Researcher: The target is the Myb-like domain-containing protein of Asparagus officinalis.

Target sequence: MVGSENRKRSSNQCKKRWESLLSDYKKITIWEASNSASAYGPYSSLKPGRRRKLHLPYSFDQQVFCSLDVVIKAQEARIASSATDID

Starting antibody Fv, numbered sequentially along each chain: VH: QVQLVQSGAEVRKPGASVKVSCKASGDLFIYSLNSWVRQAPGQGLEWMGGIVSIFDITNYAQAFQGRVTITANESTSTAYMELSSLRSEDTAIYYCARISVAAKAFAYWGAGTLVTVSS VL: DIQMTQSPSTLSASIGDRVTITCRASEGISNDLAWYQQKPGKAPKLLIYKASNLLSGAPSRFSGSGSGTDFTLTISSLQPDDFATYYCQQRYSAISTFGGGTKLEIK

The two are predicted to dock like this:
């Protein structure tokens, strides 16, 4: 019983952390794609205080971002190609 | 699959306003960076403005500043464009478009909404 | 707003021809330029992004080049499906703009 509840709680905690990570990744990616970076600078150049005012994540591990970025952008590119090909 | 579904055709008299909607289906990043592009009969594409709904940022082309209002409802994945003080020259097809974050370009388009302004 | 000047406005060409369409920005836009194809009664379709990247699934006869202010779209050997109107667009600025379009017609 204890081990079962512990595994269930641990799995749910990992899912919530993953969803939070993806949400933060999404915000940074949309910031970069919106050309808001041309007016205020890219995410990496913003101080944490300004990030907070702009509703951006306080910090994001660069290696984690790059790993996510490769996977997510490859997936999105396939969907974008499919949307134009359906015509 | 991502689809942008726009509201139906509209007829308005000069001086009135019109509001067009665009709902996205799918679970990608596209719903947060919506733009509106119009095309009058026989004419080119004209970017009107866009919204970055996550950051509540709007930008409008100079020609439409003061007449266009672009809003979004993130819970319904729907963007809206309202154009006021309509003139016959506003008769056009109004497209919604959203970016591919990989391409930083408009990969997703609605089928368009015809707005006819006639007396 | 950044002005995008597209030329020619109309181009007549034969199947098999090499076709070049140009787009010039009023100020530097790096490589933040896209090309769209539009057929009558249809929404535009993304063809090329970031000046030179062909969207997956688009025909390999299409290519784009340029950076800064001068950009070109090239069709190496024109096919019947390529008769359409082509638009360039910059997204370097928060205020995006399209070129005036190039209508590609059969000669």

Modeller: All structures and effects of sequence changes here are computed predictions, not measurements.

Researcher: Do heavy I54L and light L55N improve recognition of the target?

Modeller: No, predicted recognition worsens. In CDR-H2, heavy Leu54 trades target Lys27 for Lys26 and Ile30. In CDR-L2, polar Asn55 loses leucine's packing against target Ser81 and Thr84, and light Ser56 loses a hydrogen bond, which may explain the decline.

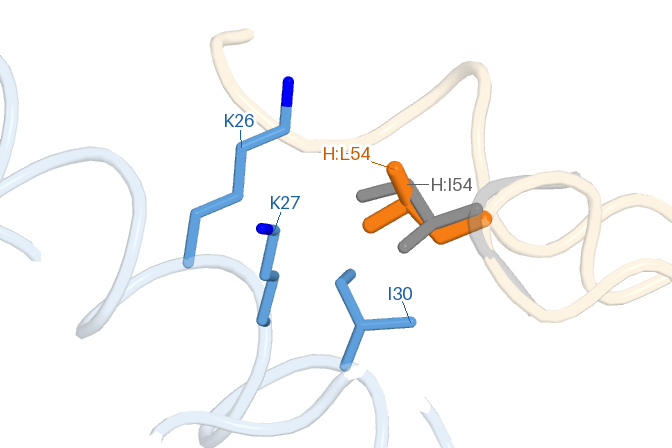
Heavy I54L beside target Lys26, Lys27 and Ile30, with the old side chain gray, the new orange and the target blue. Throughout, dashed lines are the polar contacts of just the one model drawn; the text follows the consensus of the predictions, so the two can differ.

Researcher: Do heavy F55W, I57L and Y108N weaken or strengthen the starting design's grip?

Modeller: They greatly weaken the predicted grip. No reliable pose emerges, so the cause is unclear. Heavy Phe55's packing around target Trp31 and heavy Tyr108's hydrogen bond to target Glu76 are both at stake.

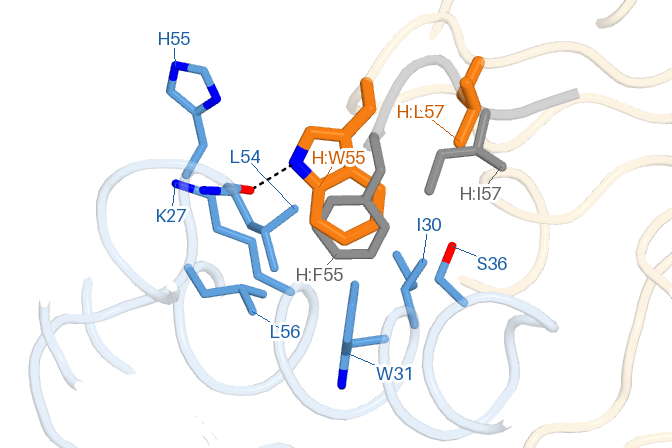
Heavy F55W and I57L near target Ile30, Trp31 and Ser36.

Researcher: What's the effect of heavy S32A and Y108Q on binding?

Modeller: Negative, the prediction says. Heavy Ala32 gains packing on target Ile30, but in CDR-H3, Gln108 loses the Glu76 bond and only grazes Ala80 and Ala83. Tyrosine's ring and hydroxyl probably suit this helix better.

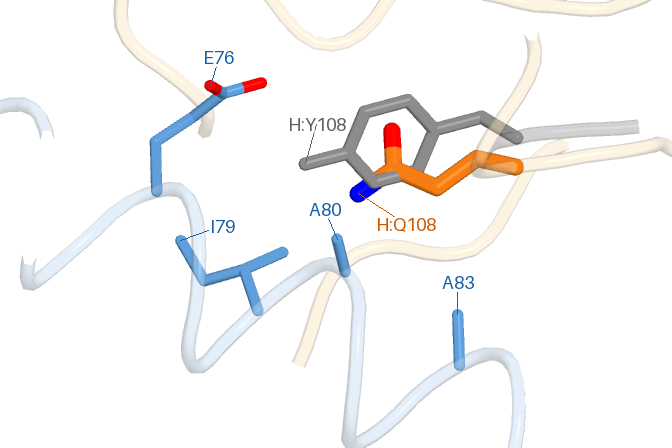
Heavy Y108Q near target Glu76, Ala80 and Ala83.

Researcher: Is recognition better with heavy I57Q, heavy A107W and light R91N?

Modeller: No, it is predicted to worsen. Heavy Gln57 bonds to target Ser36, and heavy Trp107 adds contact with Ala77. But light Asn91, in CDR-L3, loses arginine's bonds to target Ala33 and Asn35, and heavy Tyr108 releases Glu76. Those losses may outweigh the gains.

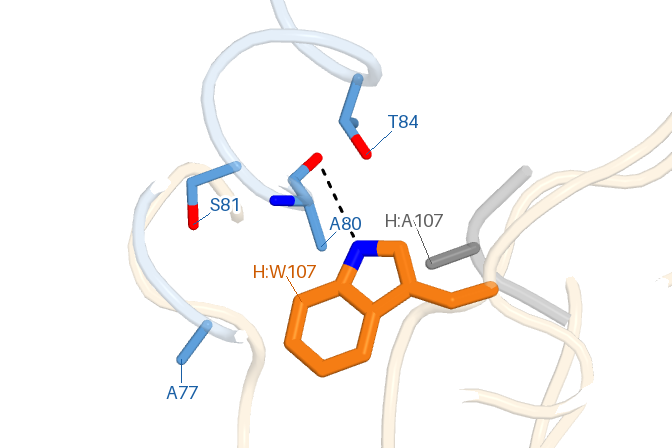
Heavy A107W beside target Ala77 and Ala80.

Researcher: Do heavy I99S, heavy Y108S and light R91I loosen or tighten the grip?

Modeller: They loosen it in the model. Heavy Ser99 leaves target Ala33, heavy Ser108 loses Glu76, and light Ile91 lacks arginine's hydrogen bonds. The binder shifts, pulling heavy Phe29 off its patch, perhaps because several anchors go together.

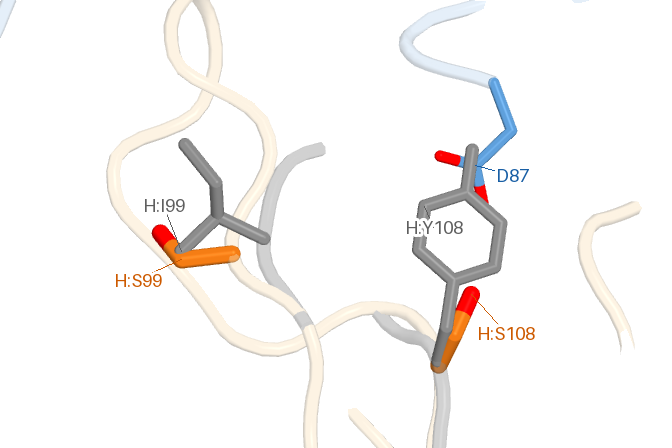
Heavy Y108S and I99S with target Asp87, the old binder overlaid on the new pose.

Researcher: How do heavy V52Y and light R91K affect binding?

Modeller: Negatively, and by a large predicted margin. There is no trustworthy pose to interpret. Tyrosine might crowd target Ser34, where heavy Val52 packs, and lysine keeps arginine's charge but offers fewer hydrogen-bond donors.

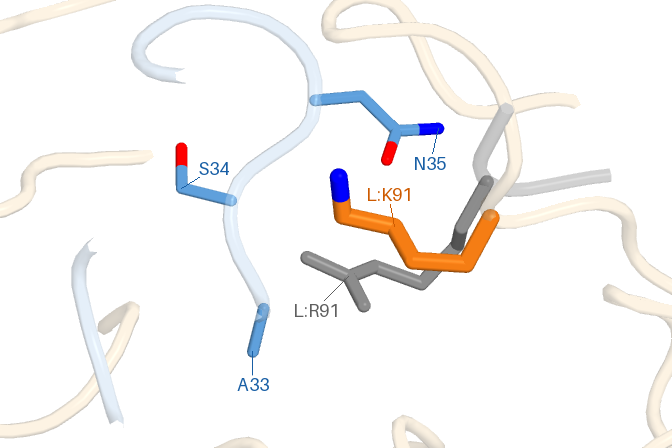
Light R91K near target Ala33, Ser34 and Asn35.

Researcher: Do heavy F55W and Y108I confer improved recognition?

Modeller: No, computed recognition declines. Heavy Trp55 keeps most of phenylalanine's packing and bonds to the backbone of target Leu54. Heavy Ile108 retains only Ala83 and cannot bond to Glu76, while light Leu55 loses its packing. Hydrophobic bulk alone seems insufficient at heavy 108.

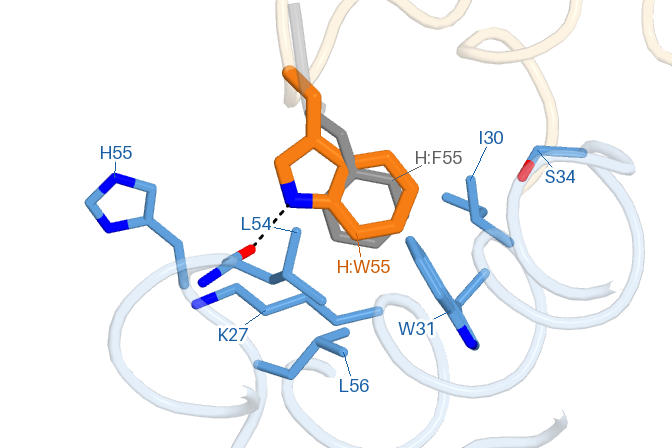
Heavy F55W among target Ile30, Trp31, Leu54 and Leu56.

Researcher: Is the grip weaker or stronger with heavy S100P and light R91P?

Modeller: Far weaker, as modelled, with no dependable pose. Proline cannot donate the hydrogen bonds that heavy Ser100 makes to target Glu76 and light Arg91 makes to Ala33, and it may distort both loops.

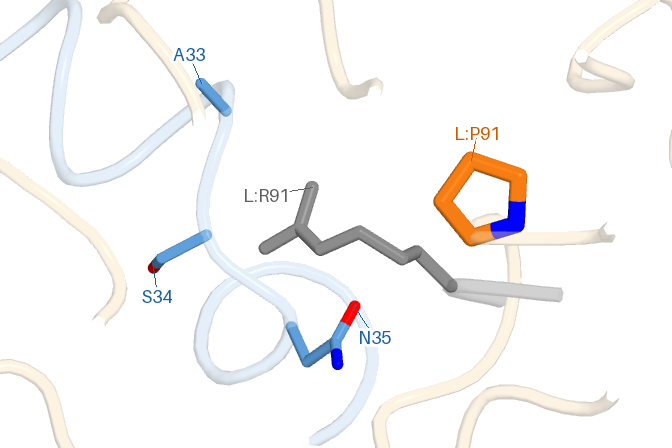
Light R91P near target Ala33 and Asn35.

Researcher: What's the effect of heavy Y31F and I99Q?

Modeller: Negative, by prediction. In CDR-H1, Phe31 loses tyrosine's contact with target Lys26. Heavy Gln99 bonds to the backbone of target Ala33, while light Arg91 loses its bond there, so glutamine may simply displace an existing partner.

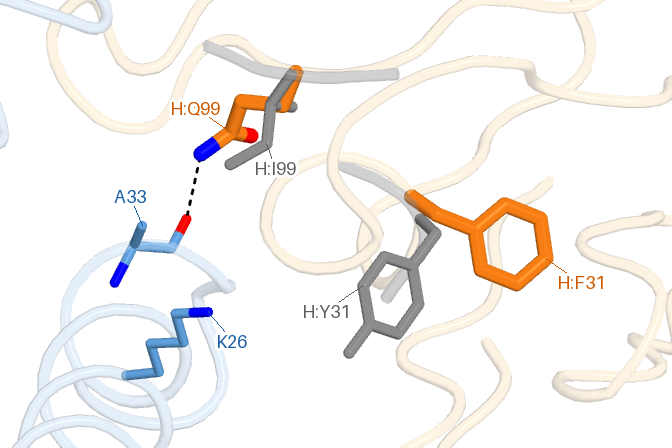
Heavy I99Q and Y31F with target Ala33 and Lys26.

Researcher: Do heavy L28I and I54L improve recognition?

Modeller: Yes, predicted recognition improves, making this the best design so far. Heavy Leu54 keeps target Lys27 and adds hydrophobic packing on Ile30. Heavy Ile28 gives up target Ile79, but heavy Tyr108 takes it over and bonds to Ala80's backbone. Since I54L appears here too, light L55N looks the likelier liability in the first trial.

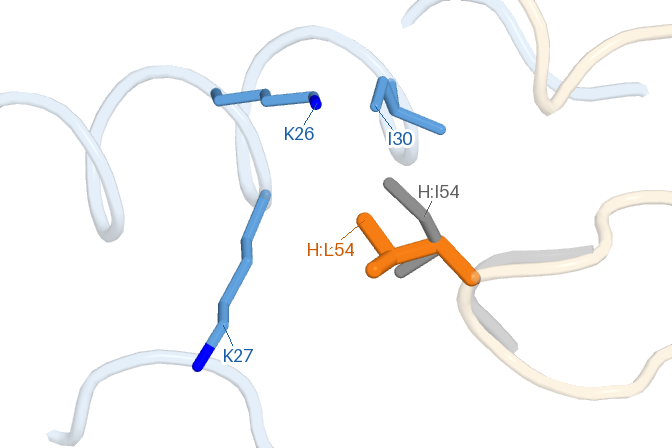
Heavy I54L with target Lys26, Lys27 and Ile30.

Researcher: On that new design, do heavy F29Y and V101D weaken or strengthen the grip?

Modeller: They weaken the expected grip sharply, and the pose moves. Heavy Tyr29 keeps target Lys26 but loses Thr29 and Ile72. Heavy Asp101 loses valine's packing and backbone bond at target Glu76. A carboxylate probably fits poorly in this snug site beside another acid.

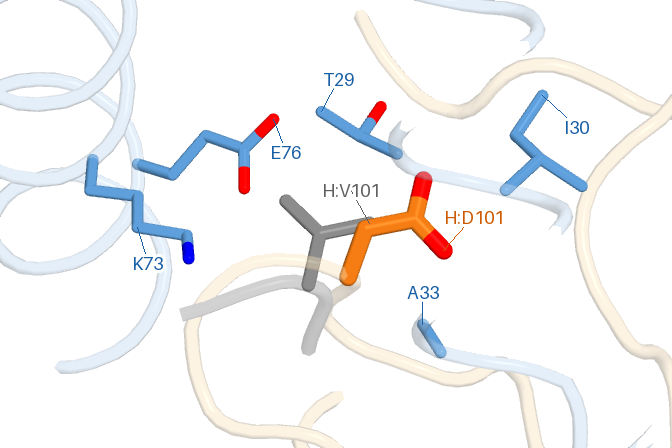
Heavy V101D near target Thr29, Ala33 and Glu76.

Researcher: And the effect of heavy F29H and light Y92L?

Modeller: Negative, in the model. Heavy His29 only brushes the target where phenylalanine packs on Lys26, Thr29 and Ile72, and light Leu92 loses a backbone bond to target Ser38. Both more polar rings tried at heavy 29 lose packing, suggesting a nonpolar preference.

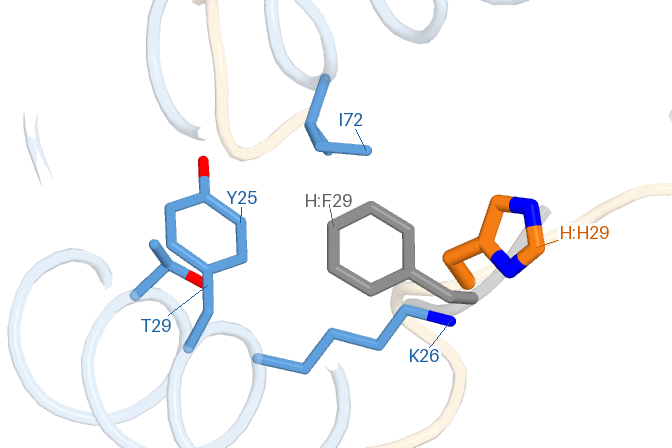
Heavy F29H near target Lys26, Thr29 and Ile72.

Researcher: Is the target better recognized with heavy I30N and I99V?

Modeller: Yes, the prediction improves, and this becomes the best design so far. Heavy Asn30 just grazes target Ile30, and heavy Val99, like isoleucine, grazes Ala33. Heavy Tyr31 and Ile57 gain packing on target Ile30 and Ser36, respectively. The benefit may be indirect, as the replacements' own contacts explain little.

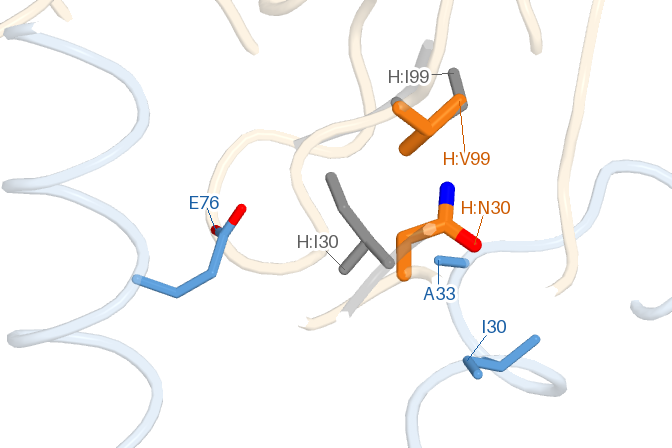
Heavy I99V and I30N with target Ala33 and Ile30.

Researcher: Do light Y92P and S96D tighten or loosen that design's grip?

Modeller: Neither, the predicted grip is essentially unchanged, so they are not kept. Light Pro92 makes a backbone bond to target Ser38 and light Asp96 bonds to Asn35, while heavy Tyr31 loses target Ile30. Extra hydrogen bonds need not bring a net gain.

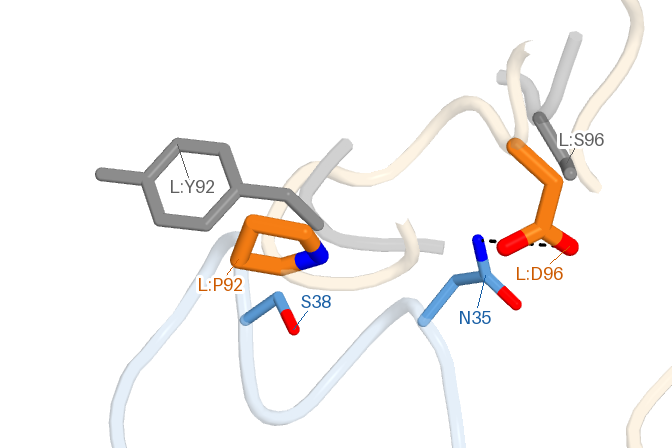
Light Y92P and S96D beside target Asn35 and Ser38.

Researcher: What do heavy V99P and light S56R do to binding?

Modeller: The predicted effect is strongly negative. Light Arg56 keeps the backbone bond to target Ser81 but sits close to Arg78, where like charges may repel. Heavy Pro99 loses a faint contact with target Ala33 and could strain CDR-H3.

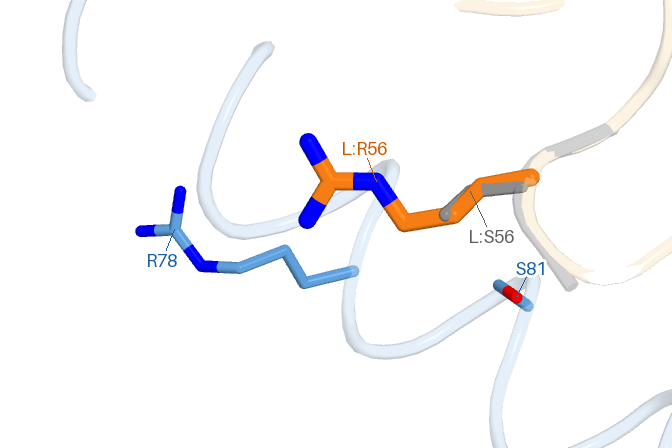
Light S56R beside target Arg78 and Ser81.

Researcher: Do heavy S32D, heavy A107P and light I95V improve recognition?

Modeller: No, modelled recognition worsens. Heavy Asp32 loses serine's packing on target Ile30, plausibly because charge suits that hydrophobic neighbor poorly. Heavy Pro107 still packs on target Ala80, and light Val95 still grazes Asn35, though either could alter its loop.

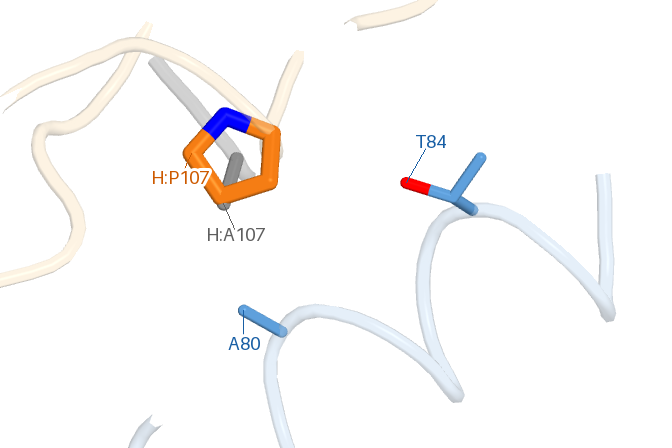
Heavy A107P near target Ala80 and Thr84.

Researcher: Do heavy V52T, heavy A103F and light S96D weaken or strengthen the grip?

Modeller: They strengthen the predicted grip and are kept. Heavy Thr52 packs on target Ser34, which valine only brushes. Heavy Phe103 covers target Ala77 and Ala80, where alanine has no lasting contact; their small side chains probably leave room for a ring. Light Asp96 again bonds to Asn35. Its earlier pairing is neutral, so the heavy replacements may matter more, though none is tested alone.

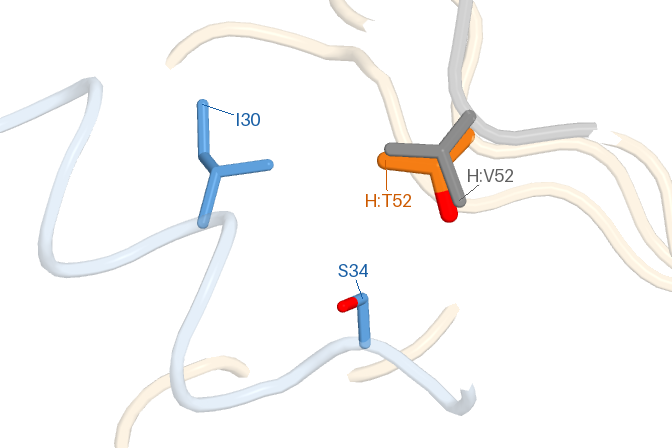
Heavy V52T beside target Ile30 and Ser34.

Researcher: Which design is best overall, and what does this target want?

Modeller: This last one, predicted to be far better than the start, with a confidently modelled interface. It carries heavy L28I, I30N, V52T, I54L, I99V and A103F, plus light S96D.

Final sequence: VH: QVQLVQSGAEVRKPGASVKVSCKASGDIFNYSLNSWVRQAPGQGLEWMGGITSLFDITNYAQAFQGRVTITANESTSTAYMELSSLRSEDTAIYYCARVSVAFKAFAYWGAGTLVTVSS VL: DIQMTQSPSTLSASIGDRVTITCRASEGISNDLAWYQQKPGKAPKLLIYKASNLLSGAPSRFSGSGSGTDFTLTISSLQPDDFATYYCQQRYSAIDTFGGGTKLEIK

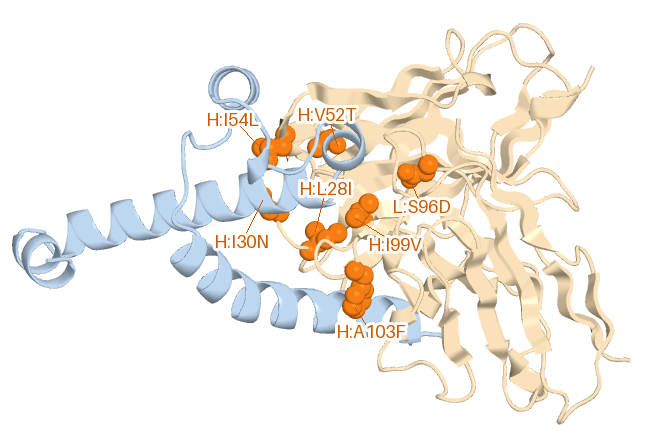
The final complex, target pale blue and binder pale orange, with changed side chains as orange spheres.

Modeller: The predictions favor hydrogen bonds to target Glu76 from heavy Ser100, Tyr108 and the backbone at 101 and 102. Around these, they favor nonpolar packing: heavy Phe29 and Val101 by target Thr29, heavy Leu54 and Phe55 on target Ile30, and heavy Phe103 and Tyr108 over target Ala80. Light Leu55 covers target Thr84, while light Arg91, Asp96 and the CDR-L3 backbone supply polar partners for target Ala33, Asn35 and Ser38.

With the caution that replacements always come in groups, the predictions disfavor replacing heavy Phe29, heavy Tyr108 or light Arg91. They also argue against acids at heavy 32 or 101, positive charge beside target Arg78, and proline at light 91 or heavy 99, 100 and 107.